# Mutating a nanobody against a TIR domain

The surface covered by the binder in this study is formed by short stretches of helix, the loops beside them and the end of a strand. It belongs to a Toll/interleukin-1 receptor (TIR) domain-containing protein from the FCB group of bacteria, and the sequence used may be just one domain of that protein. The binder was a nanobody (VHH). All structures and binding effects described here were computed, and none was measured.

Target sequence: MLYDVFISHASEDKDSLVRPLAEALRDNHVEVWYDEFSLQVGDSLRRSIDCGVAKSRFGVVVLSPAFFAKEWPQRELDGLVARENMNRGALILPVWHNVSKFDVLAYSPSLADKVGILSERGLDVVLQKLLETI

Starting nanobody: QVQLQESGGGLVQPGGSLRLSCAASGSGVSIKVMGWYRQAPGKQREQVATILTDGETLYADSVKGRFTISRDNAKNTVYLQMNSLKPEDTAVYYCNAPWRSSSGTNGMSWGQGTQVTVSS

Here is the predicted structure of the unmutated complex.
Amino acid sequence: MLYDVFISHASEDKDSLVRPLAEALRDNHVEVWYDEFSLQVGDSLRRSIDCGVAKSRFGVVVLSPAFFAKEWPQRELDGLVARENMNRGALILPVWHNVSKFDVLAYSPSLADKVGILSERGLDVVLQKLLETI
Amino acid sequence: QVQLQESGGGLVQPGGSLRLSCAASGSGVSIKVMGWYRQAPGKQREQVATILTDGETLYADSVKGRFTISRDNAKNTVYLQMNSLKPEDTAVYYCNAPWRSSSGTNGMSWGQGTQVTVSS
């Protein structure tokens, strides 16, 4: 694999969360891929995830107000859930950024039931949890 | 797409009360959750209170016992009764509603925000 982890994110979250997180991961010798995974309205979430999974051991998806504002069809959100169940495929790790479980439930009960990492606990906590999993 | 219109913000003394309202408009969508977030200057936006269509609620610990969220499902309107206001409640308050279209598209709408200022 070319990368240890890719970070799929809404472009609005790049400078405030994703870039600092990626720098911290790289300081811990993790090969991170994120620049090509800045999502915009009209992008295909499925294609983005498939691209990341093809070349990475793990994937991170930042679930945020900006992420959900991209208006994803239900089938694309369902695809995130389905990838956790694939043996030998990339594991998708949700990071919950400025969203509550109630917010996520409106989009997908399956996503709301996943164990996610809360960014509100701080960047150092997010980093530690990712390092424990990767 | 769903449009959200907040009202009811203002200036109030510590210990005072305000009632915020948020009306959702839009056809062909399902809105199961509505809520309030707030953002103080230089801080990240935080969840304040959330309510489901069945009446189940979630409150931030900092507002429990002081704030009450309610909704009128017929009007797609949510209310936040804020009692015993403190200076640390000063923020812009945003109404929020995740939604789902009849075609299965999911979205999230935010209001423009209403200022609440609690000052001595």

Residues are numbered sequentially along each chain, without an antibody numbering scheme. Each design was made by mutating the current lead, the best sequence up to that point, and was compared with it. The starting nanobody, which had no reliably modelled position on the target, was the initial lead.

## 1. N96F, T105A and G107L

Three CDR3 residues, Asn96, Thr105 and Gly107, were made more hydrophobic. None had contacts that could be assigned. Predicted binding was weaker, and the mutations were dropped. The nanobody still had no dependable placement, so contacts could not explain the decline.

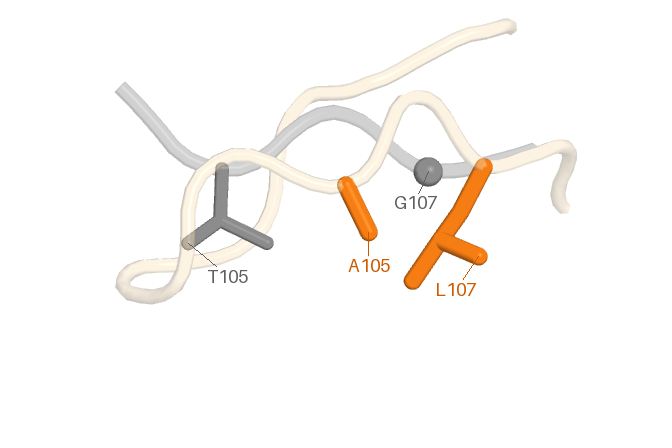
T105A and G107L, with the old binder laid onto the new pose; close-ups show old side chains in gray, new ones in orange and target residues in blue, though none is near enough to draw here. These views use one predicted model apiece and draw its polar contacts as dashes; the discussion ignores those that don't recur across predictions.

## 2. L58I, T105S and G107A

This design moved the branch point of Leu58 in CDR2, took a methyl group from Thr105 and added one to Gly107, all residues without known partners. These conservative changes were predicted to impair binding and were not kept. No credible interface emerged to suggest why.

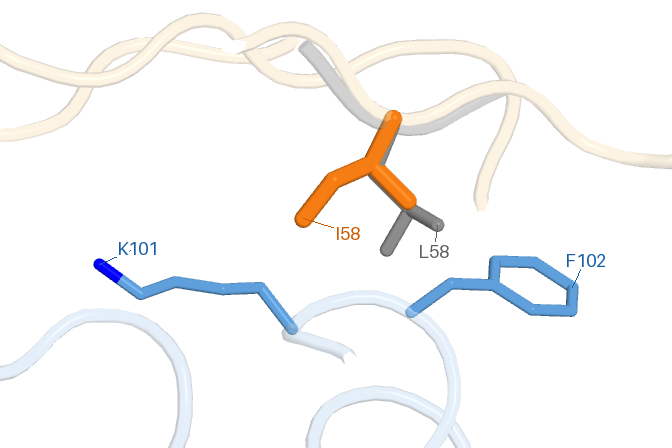
L58I beside target Lys101 and Phe102, with the old binder laid onto the new pose.

## 3. E56W and R100K

Glu56 in CDR2 gave up its charge for an indole ring, while Arg100 in CDR3 stayed positive as lysine. Neither original residue had an established contact. The starting sequence remained the lead, because predicted binding was weaker. The pose was too uncertain to reveal a cause.

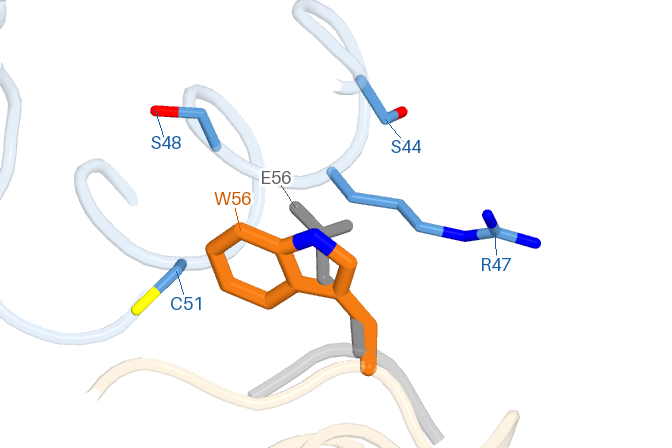
E56W near target Ser44, Arg47, Ser48 and Cys51, with the old binder laid onto the new pose.

## 4. R100M and G107E

Replacing Arg100 and Gly107, whose partners were unknown, removed a positive charge from CDR3 and introduced a negative one. The pair was predicted to impair binding and was discarded. Without a trustworthy complex, the loss could not be tied to either charge.

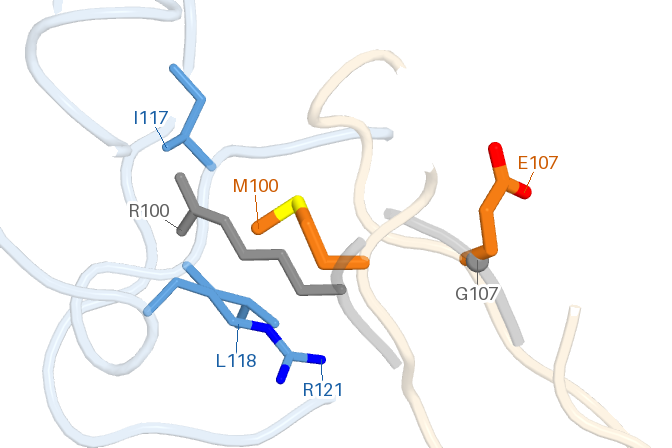
R100M and G107E near target Ile117, Leu118 and Arg121, with the old binder laid onto the new pose.

## 5. E56I, W99H and R100Q

Here Glu56 and Arg100 were neutralized, and Trp99 in CDR3 received a smaller, more polar ring. No contacts had been defined for them. Predicted binding came out weaker, leaving the lead unchanged. The new side chains likewise had no identifiable partners.

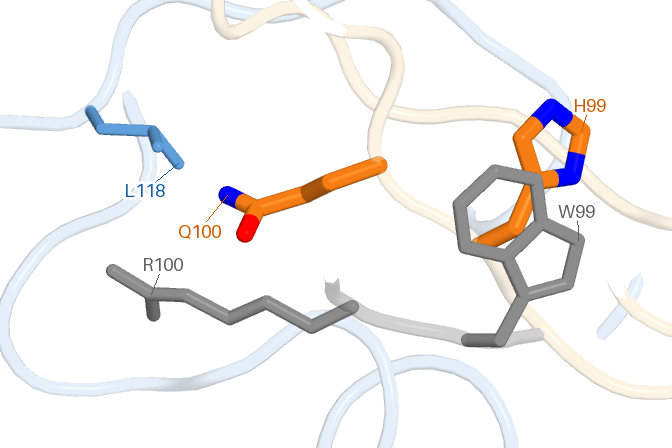
R100Q and W99H near target Leu118, with the old binder laid onto the new pose.

## 6. L58E, P98I and R100Q

Leu58 became acidic, Pro98 in CDR3 became isoleucine, and Arg100 lost its charge. None had a settled place on the target. The combination was predicted to impair binding and was set aside. Its placement remained doubtful, and no single mutation could be blamed.

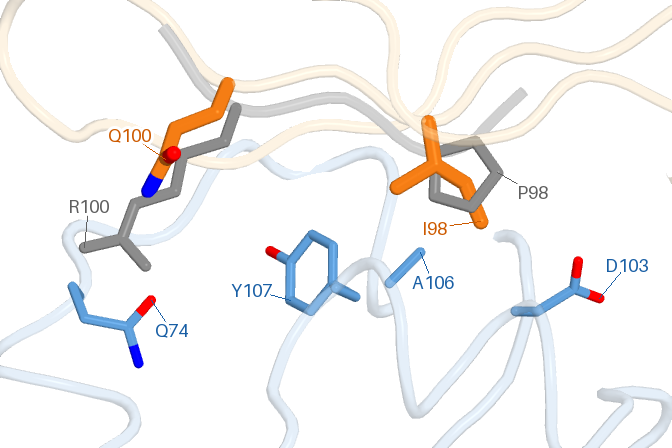
P98I and R100Q with target Gln74, Asp103, Ala106 and Tyr107.

## 7. P98I, N106T and M108W

This design altered CDR3 at Pro98, Asn106 and Met108, none of which had defined contacts. Predicted binding was stronger, and all three mutations passed into a new lead.

An interface could now be described. The nanobody's Ile98 rested against target Asp103, Ala106 and Tyr107, and its Thr106 also met Tyr107. Trp108 lay across target Pro65, Phe68, Val99 and Asp103, with its backbone hydrogen-bonded to Tyr107. A broad indole suits such a largely nonpolar patch and plausibly anchored the loop, although the gain belonged to the three mutations together. P98I had not sufficed with different companions in design 6.

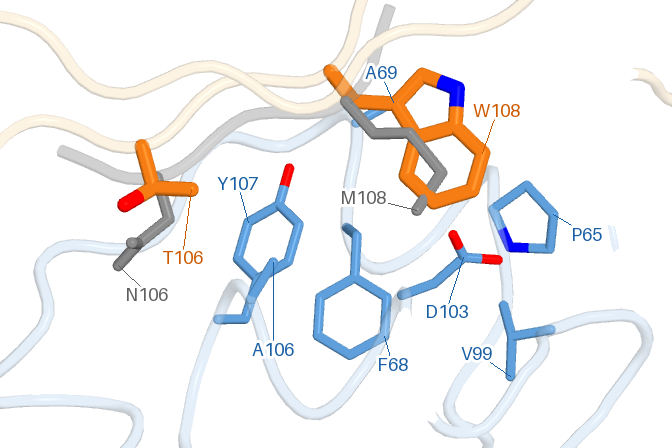
M108W and N106T with target Pro65, Phe68, Val99, Asp103 and Tyr107.

## 8. L52R and T57A

In CDR2, Leu52 had packed against target Phe102, while Thr57 only grazed that ring. With arginine and alanine in their places, predicted binding was much stronger, and this design became the current lead.

Arg52 still packed against Phe102, and Ala57 remained marginal. Elsewhere, the nanobody's Val33 joined the packing on Phe102, and its Tyr37 gained contact with target Pro65 and Asn98 while losing a hydrogen bond to Asp103. Binder residues Gln47 and Leu58 stopped packing against target Ser100. Arginine can lay its flat, charged end against an aromatic ring, which may have helped the interface resettle, but neither mutation was tested alone.

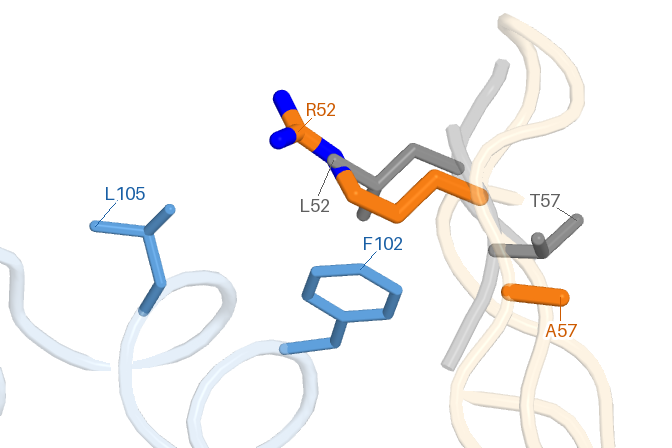
L52R and T57A with target Phe102 and Leu105.

## 9. L58V and I98V

Two hydrophobic side chains were each shortened by one carbon. Leu58 had contacted target Lys101 and Phe102, and Ile98 had contacted Asp103, Ala106 and Tyr107. Predicted binding was far weaker, so both longer residues stayed. The complex could no longer be modelled reliably, perhaps because valine fell short of the target at one or both sites.

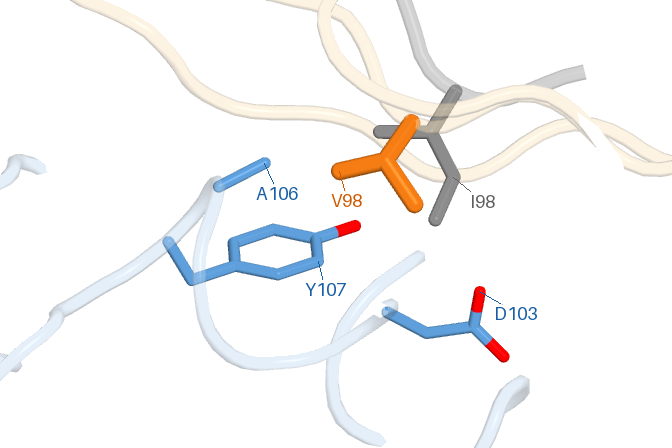
I98V with target Asp103, Ala106 and Tyr107.

## 10. N96D and G107A

In CDR3, Asn96 had made no consistent contact, and Gly107 had brushed target Glu71 and Tyr107. Changing them to aspartate and alanine was predicted to improve binding, and both were carried forward.

Ala107 only skimmed the target's Tyr107, but neighbouring Trp108 gained packing against Phe68 and Tyr107 relative to the previous lead. Asp96 sat near target Asp103, a pairing of like charges that would ordinarily be unfavorable. The mutated residues' own contacts therefore did not explain the gain. Alanine may have restrained the loop and helped seat Trp108, though it had not helped in design 2, which lacked that tryptophan.

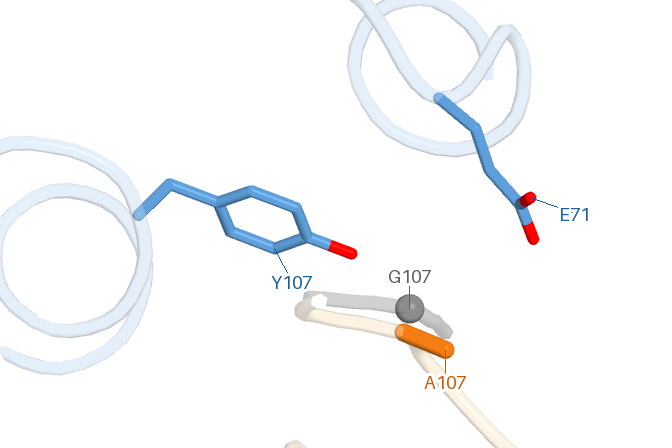
G107A with target Glu71 and Tyr107.

## 11. T50I, R100Y and A107E

Thr50 in CDR2 had packed against target Phe102, Arg100 had hydrogen-bonded to the backbone of target Ala106, and Ala107 had lightly touched Tyr107. Their replacement was predicted to impair binding severely and was rejected. No dependable pose survived. Crowding at Phe102, loss of the arginine's hydrogen bond and a new negative charge near the target's acidic residues were all possible causes.

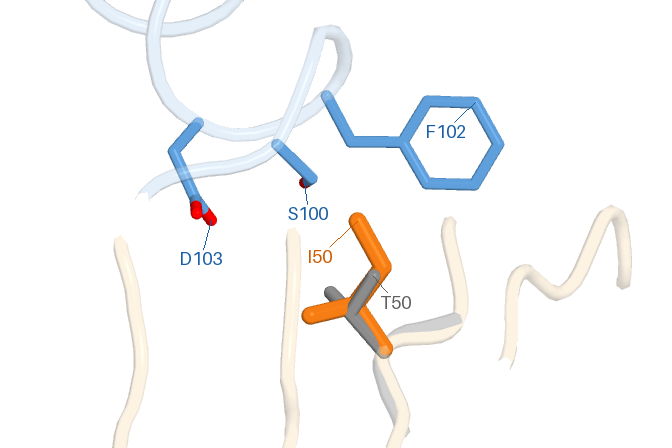
T50I with target Ser100, Phe102 and Asp103, the variant laid onto the earlier design's pose.

## 12. T50I and L58G

Thr50 and Leu58 both lay against target Phe102; one was enlarged and the other stripped of its side chain. The lead was retained, as predicted binding was much weaker. The nanobody lost its defined placement. Glycine probably left part of the ring uncovered, and isoleucine may have been too bulky or too nonpolar for position 50.

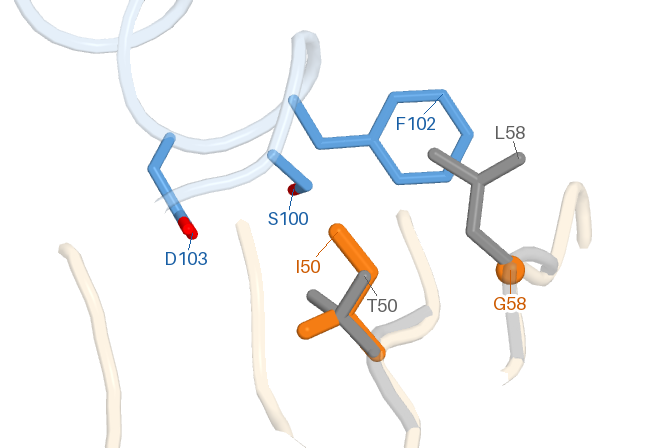
T50I and L58G with target Ser100, Phe102 and Asp103, the variant laid onto the earlier design's pose.

## 13. K32P, V33L and R52H

In CDR1, Lys32 had made glancing contact with target Ala106, while Val33 had packed against Phe102, as had Arg52 in CDR2. The three mutations were predicted to impair binding greatly and were not adopted. The pose became unreliable. Proline may have distorted CDR1, or a longer leucine and a shorter histidine may have spoiled the fit around Phe102.

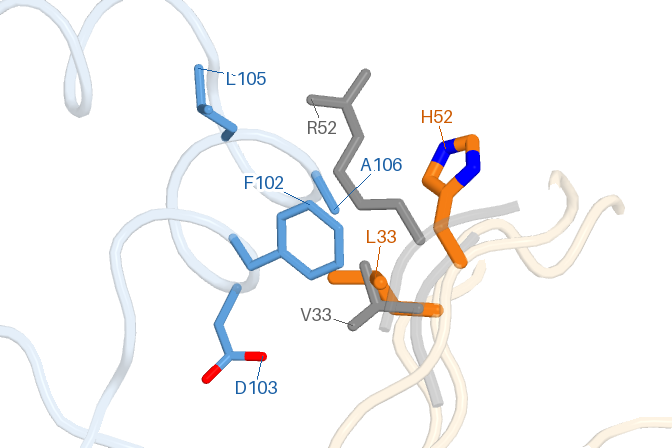
V33L and R52H with target Phe102, Asp103, Leu105 and Ala106.

## 14. R52L, T106N and W108M

Three positions reverted to their starting residues. Arg52 had contacted target Phe102, and Thr106 had contacted Tyr107. Trp108 had covered Pro65, Phe68, Val99, Asp103 and Tyr107, also bonding to the last through its backbone. Predicted binding was far weaker, and the reversions were abandoned. No convincing complex remained, probably because packing was disturbed in both CDR2 and CDR3.

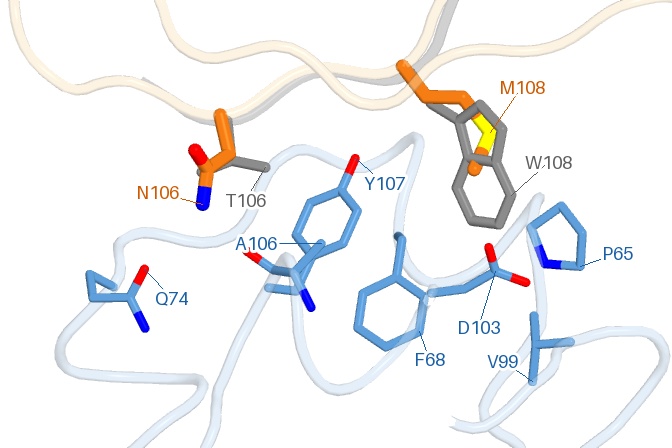
W108M and T106N with target Pro65, Phe68, Val99, Asp103 and Tyr107, the variant laid onto the earlier design's pose.

## 15. A107G and W108M

This design reverted Ala107, at the fringe of target Tyr107, together with Trp108, which spanned the patch from Pro65 and Phe68 to Tyr107. It was predicted to impair binding substantially, and the lead stood.

Met108 still reached Pro65 and Phe68 but lost Val99, Asp103 and Tyr107, including the backbone hydrogen bond. Gly107 grazed Phe68, Glu71 and Tyr107. The loop found other partners: binder Trp99 packed against target Glu71, and binder Arg100 and Gly104 hydrogen-bonded to target Gln74. These evidently did not compensate. A slender methionine probably could not replace the indole, although the more flexible glycine may have contributed.

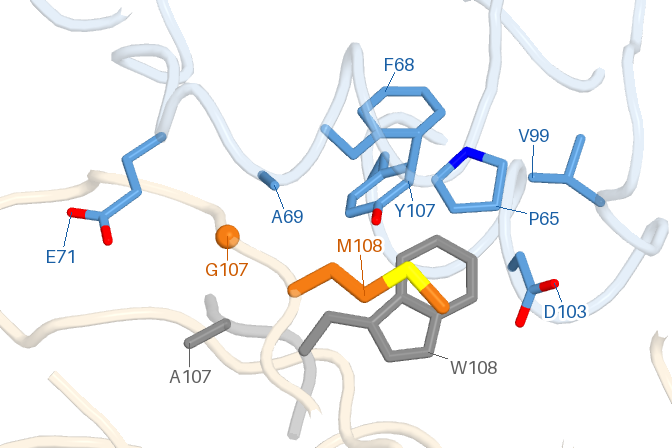
W108M and A107G with target Pro65, Phe68, Glu71, Val99, Asp103 and Tyr107.

## 16. T50D and T106V

Thr50, which packed against target Phe102, became acidic, while Thr106, against Tyr107, exchanged its hydroxyl for a methyl group. Predicted binding was much weaker, and both threonines were kept. The pose was again uncertain. Aspartate may have been poorly accommodated beside Phe102 and the acidic Asp103, or the Thr106 hydroxyl may have supported the loop.

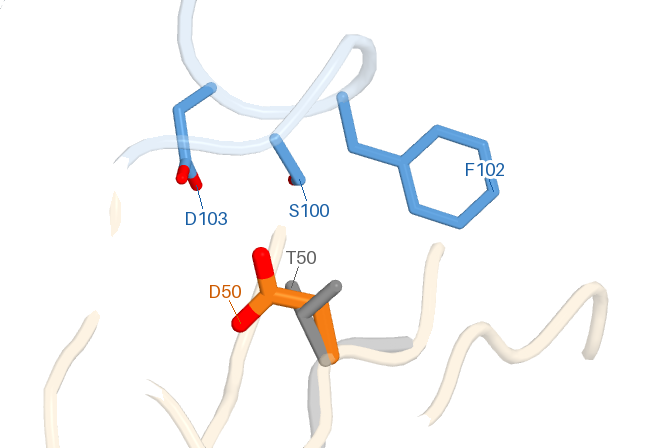
T50D with target Ser100, Phe102 and Asp103, the variant laid onto the earlier design's pose.

## The best design and what the target favors

Design 10 was the best overall, carrying L52R, T57A, N96D, P98I, N106T, G107A and M108W. Its predicted binding was far stronger than that of the starting nanobody, and its interface was modelled with confidence.

Final nanobody: QVQLQESGGGLVQPGGSLRLSCAASGSGVSIKVMGWYRQAPGKQREQVATIRTDGEALYADSVKGRFTISRDNAKNTVYLQMNSLKPEDTAVYYCDAIWRSSSGTTAWSWGQGTQVTVSS

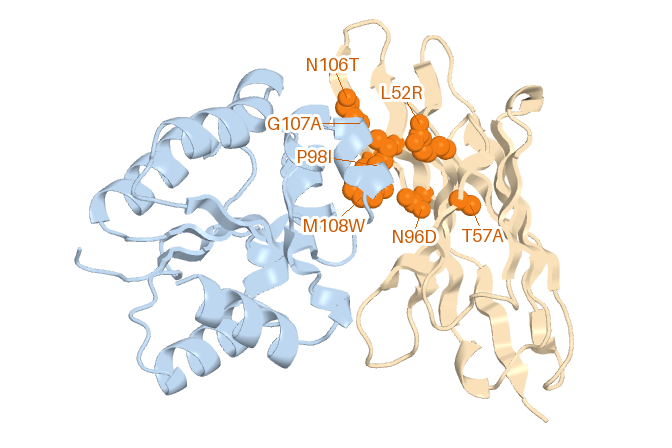
The whole final complex, with the target in pale blue, the binder in pale orange and side chains that differ from the start as orange spheres.

The predictions favored covering two neighbouring features of the target. One was the Phe102 ring, surrounded by the nanobody's Val33, Thr50, Arg52, Glu56 and Leu58. The preferred arrangement had a small, neutral threonine at position 50, a long arginine at 52 and a full-length leucine at 58.

The other was the patch formed by target Pro65, Phe68, Val99, Asp103, Ala106 and Tyr107. It favored a broad aromatic side chain at binder position 108, isoleucine at 98, threonine at 106 and a small alanine at 107, with Arg100 bonding to the backbone of target Ala106. The unmutated framework completed the interface: Tyr37 and Trp110 packed against target Pro65, and Gln44 against Ser16, while Tyr37, Arg45 and Gln47 hydrogen-bonded to Asn98, and Gln47 also to Ser100 and Asp103.

The predictions argued against shrinking binder residues 58, 98 or 108, placing bulk or negative charge at 50, and reshaping the other side chains around Phe102 once they fitted. Because every design combined mutations, these preferences were firmer for groups of residues than for any one position. In particular, Asp96 was tolerated near target Asp103, but nothing showed that this like-charge pairing was worth copying.